# A nanobody against a Flavobacterium DUF3347 protein

The binder covers a helical surface of a DUF3347 domain-containing protein from Flavobacterium, where aromatic and aliphatic side chains lie beside charged ones. No binding measurements inform these pages; every structure and effect is a prediction.

Target sequence: MKNLIIAFSLFFAVGASAQAKKQLTPAKATPKAAVVAAPKLTNLEKAQKNVADLNAFIPLSAEKQATFTELFTTKYKMLEGAGDSADRKQIISYQIARKIEASIDAESFEKIKSNETLFQKLTN

Starting nanobody: EVQLVESGGGLVQPGGSLRLSCAASGYTSSIFDMGWYRQAPGKGREFVAAIDSVGNTDYADSVKGRFTISRDNSKNTVYLQMNSLRAEDTAVYYCAAVTYYDIGSPYWGQGTQVTVSS

Here is the predicted structure of the unmutated complex.
């Protein structure tokens, strides 16, 4: 009979839960607020993160930071157009790598390429 | 396979002009990017200019406004017009081509010497 007594105790706990059930109007605002807590970044905001990562590795002048911000904003726009196509994404990565190479001295570019983790972040 | 043949190098005085050509042959329909690199004695290879299959161009900062890359698709040829040449432009100039089937392994020409000297 011990299990029946425990079941009655659970009914009391369920009763306490019942006092909350009507106040949880599908706290749809709360889940929606949690979803909003992970806001969709703009292409500019993503590009600014790329520039921050690059600048932390190879310090950039303000002029170069502006150049790379525009470059990486364009990258994210191109990636949106690529959808799920692996081939188009690979071509985009090459094109971005070429534009980085054109925008910086050869020694700095070799350092960036040698940092494989950073290079993948900047070209993808 | 792709083969690249450069021409147009030579000796020129400062302020002078040269036009480099790079003719591609073989599986040229696979090429989506062509360009020029240069290497001065004792230095690493340096990007100069590139042009893609739709005509978008990129230039190194050191050559912007002086060099122009162009493409004649009917001849599978790219050109580098080099104006206002300076001593620091002295190098071997290499043509490069990138194919869509092996983006990590560019094809290279043999190089053409450009010497800018009084």
């Amino acid at each position: 009979m011990k299990n029946l007594i425990i079941a009655f105790s659970l009914f009391f706990a369920v009763g306490a839960s019942a006092q909350a059930k009507k106040q949880l109007t599908p706290a749809k605002a709360t889940p929606k607020a949690a979803v909003v807590a992970a806001p969709k970044l703009t292409n500019l905001e993503k590009a600014q993160k790329n520039v921050a990562d690059l600048n932390a590795f190879i310090p950039l002048s303000a002029e170069k930071q502006a150049t790379f911000t525009e470059l990486f904003t364009t990258k994210y726009k191109m990636l949106e157009g690529a959808g799920d196509s692996a081939d188009r994404k690979q071509i985009i990565s090459y094109q971005i790598a070429r534009k980085i190479e054109a925008s910086i001295d050869a020694e700095s570019f070799e350092k960036i390429k040698s940092n494989e983790t950073l290079f993948q972040k900047l070209t993808n | 396979e792709v083969q690249l043949v450069e021409s147009g190098g030579g000796l020129v005085q400062p302020g002078g002009s040269l036009r480099l050509s790079c003719a591609a042959s073989g599986y040229t329909s696979s090429i989506f990017d062509m360009g020029w690199y240069r290497q001065a004695p004792g230095k690493g290879r340096e990007f100069v200019a590139a042009i893609d299959s739709v005509g978008n161009t990129d230039y190194a900062d050191s050559v912007k406004g002086r060099f122009t890359i162009s493409r004649d698709n009917s001849k599978n040829t790219v050109y580098l017009q080099m104006n206002s040449l300076r001593a620091e432009d002295t190098a071997v100039y290499y043509c490069a081509a990138v194919t869509y089937y092996d983006i990590g392994s560019p094809y290279w020409g043999q190089g053409t010497q450009v010497t800018v000297s009084s």

Numbering is sequential along each chain and follows no antibody scheme. At the start, the binder's Phe32 and Ile103 lie against the target's Ile91 and Tyr94. Its Asp33 and Asp58 form salt bridges with the target's Arg98, and its framework residues Tyr37 and Phe47 meet the target's Glu101. Every mutation is made in the binder, on the working design, meaning the best so far.

## 1. Positions 50, 51 and 56

Does binding get worse or better with threonine in place of Ala50, leucine in place of Ile51 and aspartate in place of Asn56? Much worse, most likely.

In CDR2, Ala50 rests against the target's Arg98, while Ile51 and Asn56 only graze it. The variant has no reliable modelled pose, so there are no new contacts to explain the loss. The starting nanobody remains the working design.

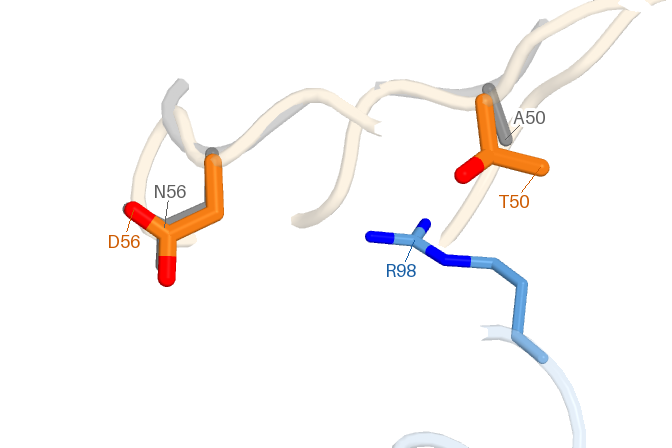
Threonine in place of Ala50 and aspartate in place of Asn56, overlaid on the earlier pose near Arg98, with old side chains gray, new ones orange and target residues blue. Here and below, any dashes link polar atoms that lie close in one sampled model; some don't hold up in repeat predictions, and the text doesn't count them.

## 2. Positions 33 and 104

If I introduce glutamate in place of Asp33 and tryptophan in place of Gly104, does binding go down? No, it is predicted to go up.

In CDR1, Glu33 preserves the aspartate's hydrogen bond to the target's Tyr94 and its salt bridge with Arg98. In CDR3, where glycine had no steady contact, Trp104 spreads across the target's Ser93, Tyr94, Ala97 and Phe119. The pose shifts, and the binder's Tyr37 gains a hydrogen bond to Arg98 while its Asp58 nestles against Arg98 and Lys99. Burying a broad ring plausibly helps, though neither mutation is tested alone. Both enter the working design.

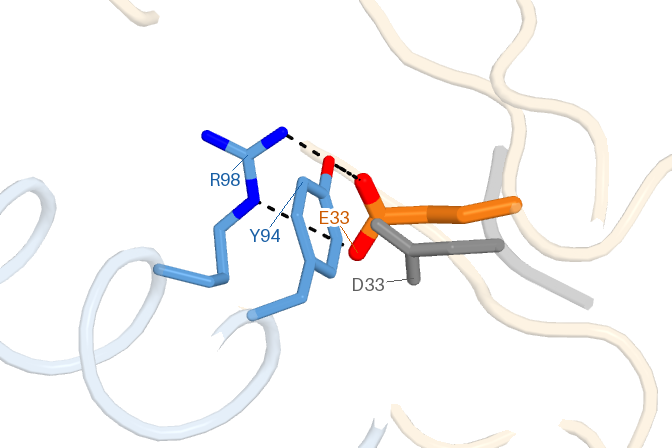
Glutamate in place of Asp33, with the target's Tyr94 and Arg98.

## 3. Positions 33 and 59

Up, down or flat: how do methionine in place of Glu33 and proline in place of Tyr59 affect binding? Sharply down, by prediction.

No dependable pose emerges. Methionine lacks the charge that pairs Glu33 with the target's Arg98. Tyr59 only brushes the target's Ala102, but proline could distort the CDR2 backbone. Either might be responsible, and both are dropped.

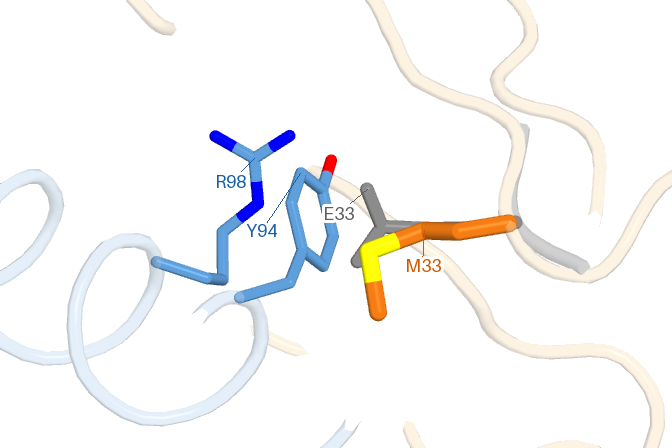
Methionine in place of Glu33, overlaid on the earlier pose beside the target's Tyr94 and Arg98.

## 4. Positions 33 and 59 again

Is binding worse or better with aspartate in place of Glu33 and serine in place of Tyr59? Far worse, most likely.

The complex cannot be modelled with confidence, even though aspartate keeps the charge and reached the target's Tyr94 and Arg98 in the starting design. Perhaps the shifted pose needs glutamate's extra length, or perhaps serine unsettles CDR2. The working design stands.

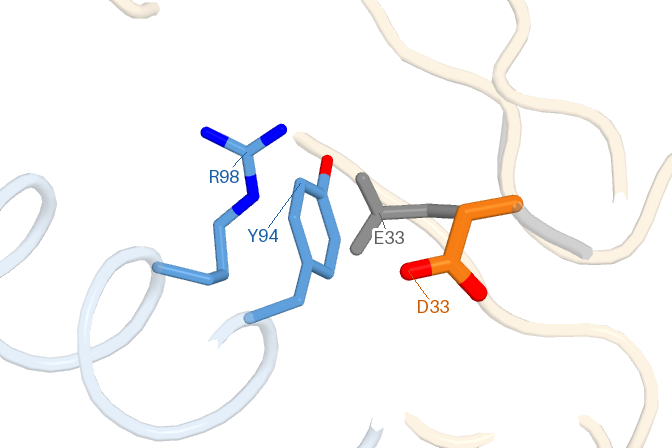
Aspartate in place of Glu33, set on the earlier pose with the target's Tyr94 and Arg98.

## 5. Positions 33, 59 and 104

With isoleucine in place of Glu33, leucine in place of Tyr59 and histidine in place of Trp104, does binding go down? Yes, it is expected to drop steeply.

There is no trustworthy pose. Isoleucine cannot make Glu33's polar contacts, and histidine offers a smaller, more polar ring to the target patch around Ala97 and Phe119. The blame cannot be divided among the mutations, and none is kept.

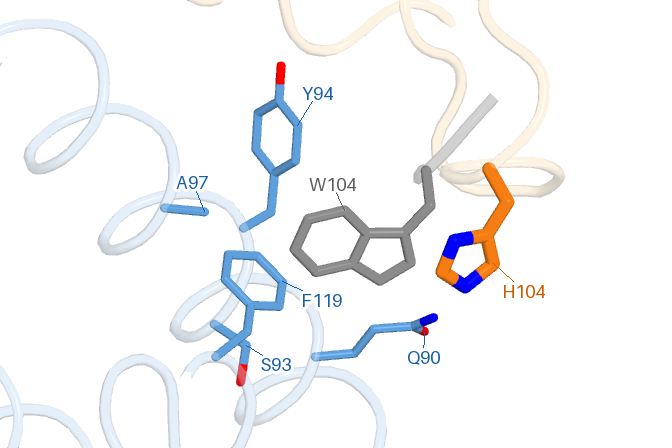
Histidine in place of Trp104, overlaid on the earlier pose with the target's Ser93, Tyr94, Ala97 and Phe119.

## 6. Position 106

Up, down or flat: what does lysine in place of Pro106 do to binding? Up, according to the prediction.

This CDR3 proline had no steady contact. Lysine brings a positive charge near the target's Arg98, which would ordinarily repel it, and the binder's Asp58 loses its close packing with the target's Lys99 while keeping their salt bridge. The contacts do not explain the gain, though removing proline might let the loop settle differently. Lys106 joins the working design.

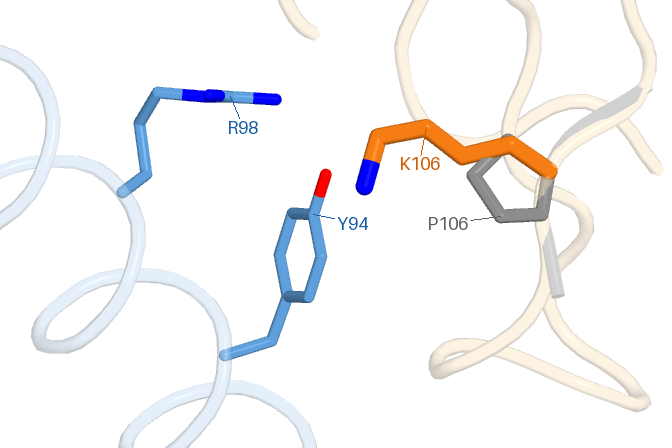
Lysine in place of Pro106 near the target's Tyr94 and Arg98, with the old binder laid onto the new pose.

## 7. Positions 53, 59 and 103

Does binding get worse or better with valine in place of Ser53, threonine in place of Tyr59 and leucine in place of Ile103? Better, most likely.

Position 53 has no steady contact before or after, and Thr59 skims the target's Ala102 as tyrosine did. In CDR3, Leu103 keeps hydrophobic contact with the target's Ile91 and Tyr94 but lets go of Gln90. The binder's framework Glu46 now touches the target's Ala106. A subtly better fit is possible, but no single mutation can be credited. All are carried forward.

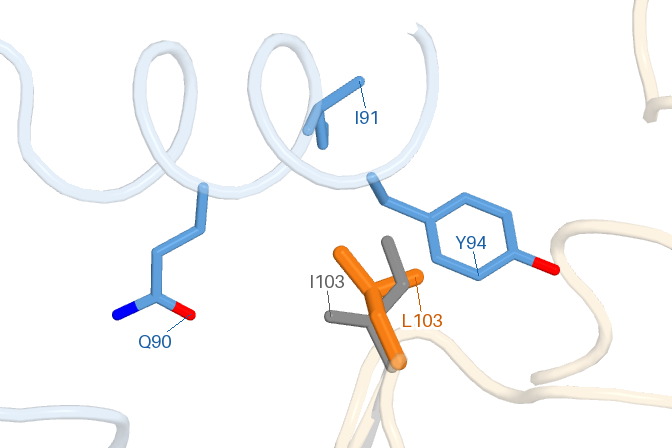
Leucine in place of Ile103 by the target's Gln90, Ile91 and Tyr94, with the old binder laid onto the new pose.

## 8. Positions 58, 101 and 103

If I introduce glycine in place of Asp58, glycine in place of Tyr101 and methionine in place of Leu103, does binding go down? Yes, predicted binding drops.

Gly58 gives up both the packing against the target's Arg98 and the salt bridge with Lys99. The binder's position 101 has no steady contact either way, and Met103 keeps leucine's partners while adding the target's Gln90. The lost Asp58 side chain is a plausible cause, although the glycines may also loosen their loops. The working design is unchanged.

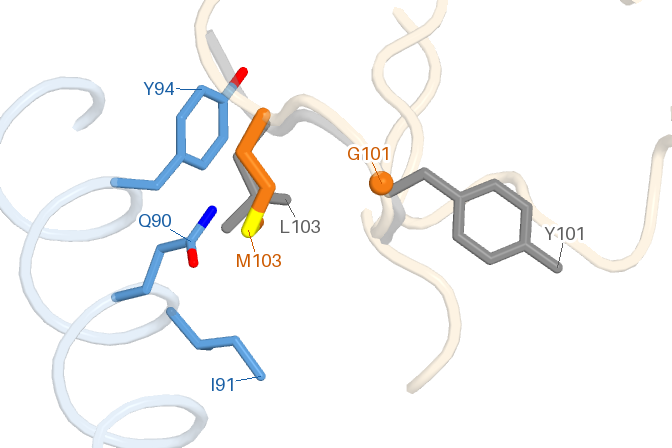
Methionine in place of Leu103 and glycine in place of Tyr101, with the target's Gln90, Ile91 and Tyr94.

## 9. Positions 58, 59 and 102

Up, down or flat: how do asparagine in place of Asp58, valine in place of Thr59 and serine in place of Asp102 affect binding? About flat, by prediction.

Asn58 loses the salt bridge with the target's Lys99 but still leans on Arg98. Val59 grazes the target's Ala102 as before, and the binder's position 102 remains without a steady partner. Elsewhere, the binder's Phe32 reaches the target's Gln95 and its Tyr100 meets Ile91. Either the salt bridge is dispensable or these gains offset it. The mutations are not adopted.

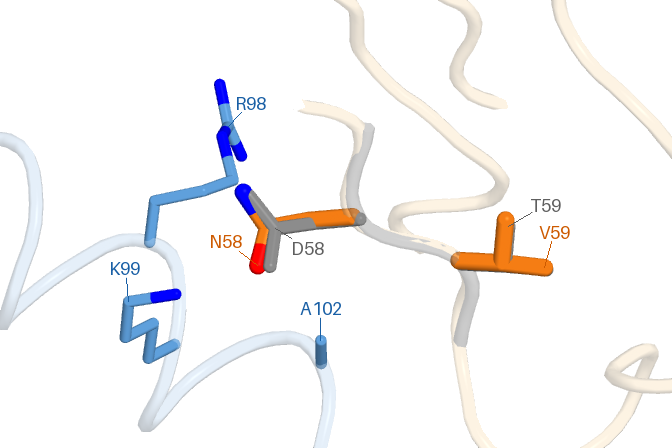
Asparagine in place of Asp58 and valine in place of Thr59, with the target's Arg98, Lys99 and Ala102.

## 10. Positions 32 and 98

Is binding worse or better with leucine in place of Phe32 and isoleucine in place of Val98? Worse, most likely.

In CDR1, phenylalanine lies against the target's Ile91 and Tyr94, whereas leucine holds neither. In CDR3, Ile98 touches the target's Tyr94 just as valine does. That points to the missing ring, without excluding crowding by isoleucine. Neither mutation is kept.

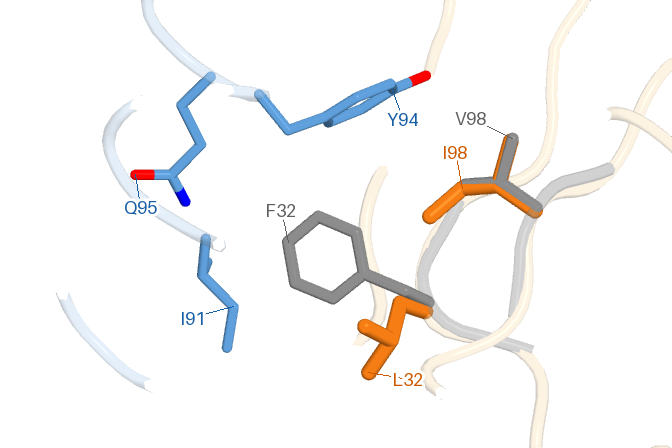
Leucine in place of Phe32 and isoleucine in place of Val98, with the target's Ile91, Tyr94 and Gln95.

## 11. Positions 32, 58 and 103

With valine in place of Phe32, glutamate in place of Asp58 and phenylalanine in place of Leu103, does binding go down? Yes, it is predicted to fall a long way.

Val32, like leucine, loses the target's Ile91 and Tyr94. Glu58 keeps aspartate's contacts and adds the target's Ala102, while Phe103 keeps leucine's and adds Gln90. These additions do not rescue the design, suggesting again that position 32 needs a ring, though the larger side chains could also fit poorly. The working design stays.

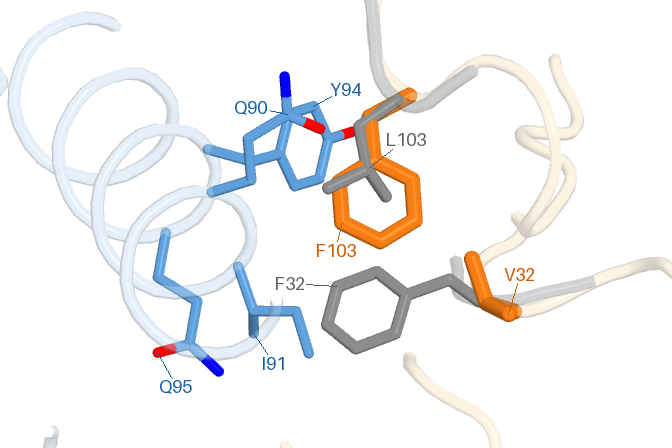
Phenylalanine in place of Leu103 and valine in place of Phe32, with the target's Gln90, Ile91, Tyr94 and Gln95.

## 12. Positions 33 and 98

Up, down or flat: what do tyrosine in place of Glu33 and threonine in place of Val98 do to binding? Far down, the prediction says.

No convincing pose is found. Tyrosine cannot form Glu33's salt bridge with the target's Arg98, and threonine puts a hydroxyl where the binder's valine meets the target's Tyr94 ring. Either could hurt, and both are discarded.

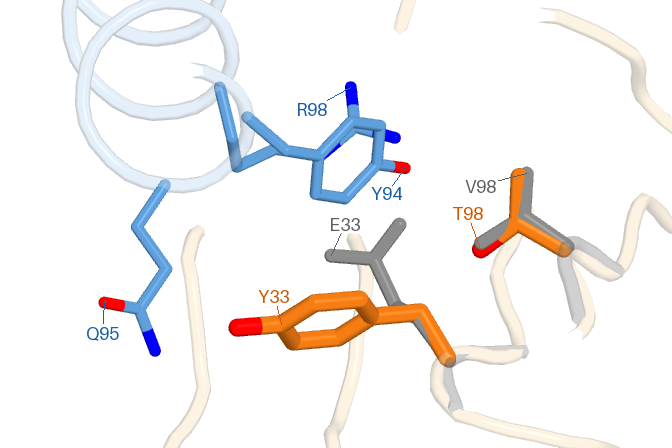
Tyrosine in place of Glu33 and threonine in place of Val98, overlaid on the earlier pose with the target's Tyr94, Gln95 and Arg98.

## 13. Position 50

Does binding get worse or better with phenylalanine in place of Ala50? Worse, most likely.

Phe50 touches the target's Arg98, as alanine does, and the binder's Phe32 gains contact with Gln95. No lost contact accounts for the decline. Space beside the arginine may simply be tight, which would also fit the result with threonine in design 1. The working design keeps Ala50.

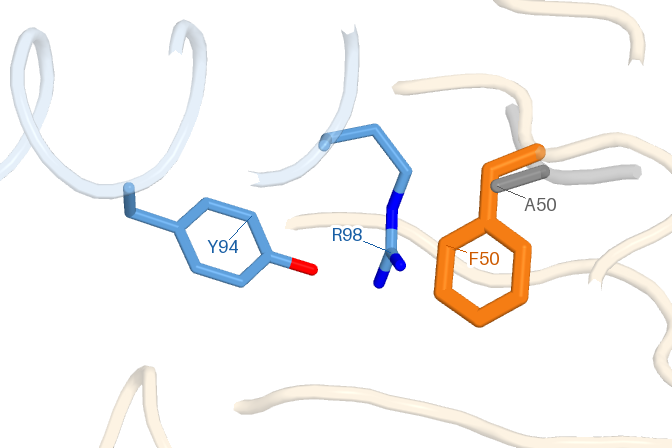
Phenylalanine in place of Ala50, with the target's Tyr94 and Arg98.

## 14. Positions 33 and 103

If I introduce tryptophan in place of Glu33 and glutamine in place of Leu103, does binding go down? Yes, a large drop is expected.

The variant yields no reliable pose. Tryptophan puts uncharged bulk where glutamate engages the target's Tyr94 and Arg98, and glutamine brings a polar amide to the hydrophobic contact with Ile91 and Tyr94. Both are plausible liabilities, and neither is retained.

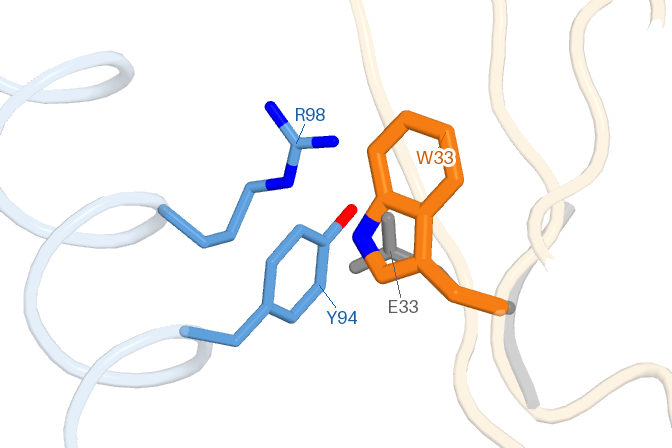
Tryptophan in place of Glu33, set on the earlier pose beside the target's Tyr94 and Arg98.

## 15. Positions 32, 103 and 104

Up, down or flat: how do tyrosine in place of Phe32, isoleucine in place of Leu103 and glycine in place of Trp104 affect binding? Down, by prediction.

Tyr32 keeps the ring's contacts and adds a hydrogen bond to the target's Gln95. Ile103 trades the target's Ile91 for Gln90, and Gly104 abandons the whole patch that tryptophan covered. The pose shifts, and the binder's Tyr37 loses its hold on the target's Glu101. Removing tryptophan is the likeliest cause, though it is not isolated. The working design stands.

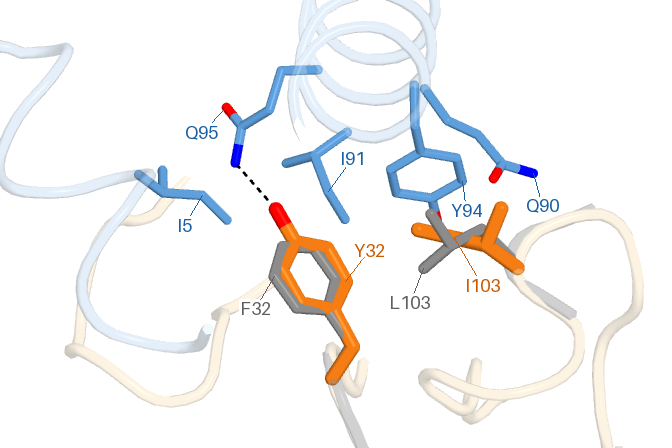
Tyrosine in place of Phe32 and isoleucine in place of Leu103 near the target's Gln90, Ile91, Tyr94 and Gln95, with the old binder laid onto the new pose.

## What does this target want from a binder?

Design 7 is the best overall, with a confidently modelled interface and far better predicted binding than the start. It carries Glu33, Val53, Thr59, Leu103, Trp104 and Lys106.

Final sequence: EVQLVESGGGLVQPGGSLRLSCAASGYTSSIFEMGWYRQAPGKGREFVAAIDVVGNTDTADSVKGRFTISRDNSKNTVYLQMNSLRAEDTAVYYCAAVTYYDLWSKYWGQGTQVTVSS

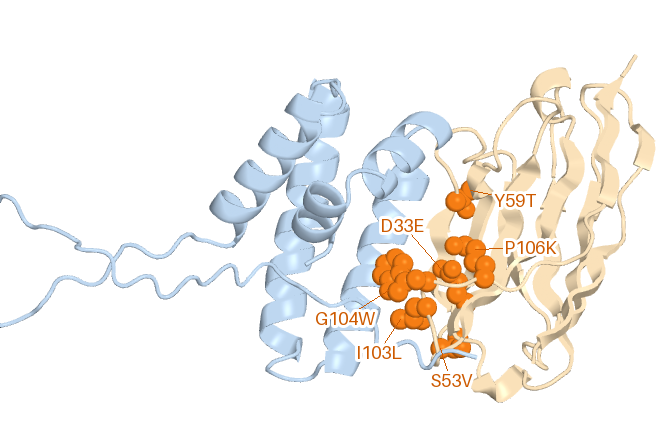
The whole final complex, with the target pale blue, the binder pale orange and side chains that differ from the start as orange spheres.

The predictions favor surrounding the target's Tyr94 with hydrophobic side chains: an aromatic ring at binder position 32, valine at 98, leucine at 103 and tryptophan at 104, which also reaches the target's Ala97 and Phe119. They favor glutamate at 33, linking the target's Tyr94 and Arg98. Around Arg98 they favor a small residue at 50, a side chain at 58 that touches the arginine but need not be charged, and, for unclear reasons, lysine over proline at 106. The framework completes the modelled interface, with Tyr37 and Phe47 against the target's Arg98 and Glu101, and Asp61 paired with its Lys64.

The predictions argue against bulk at 50, aliphatic replacements at 32, glycine at 58, a smaller residue at 104 and replacing Glu33. Only the first is tested alone, so the others remain inferences from combined mutations.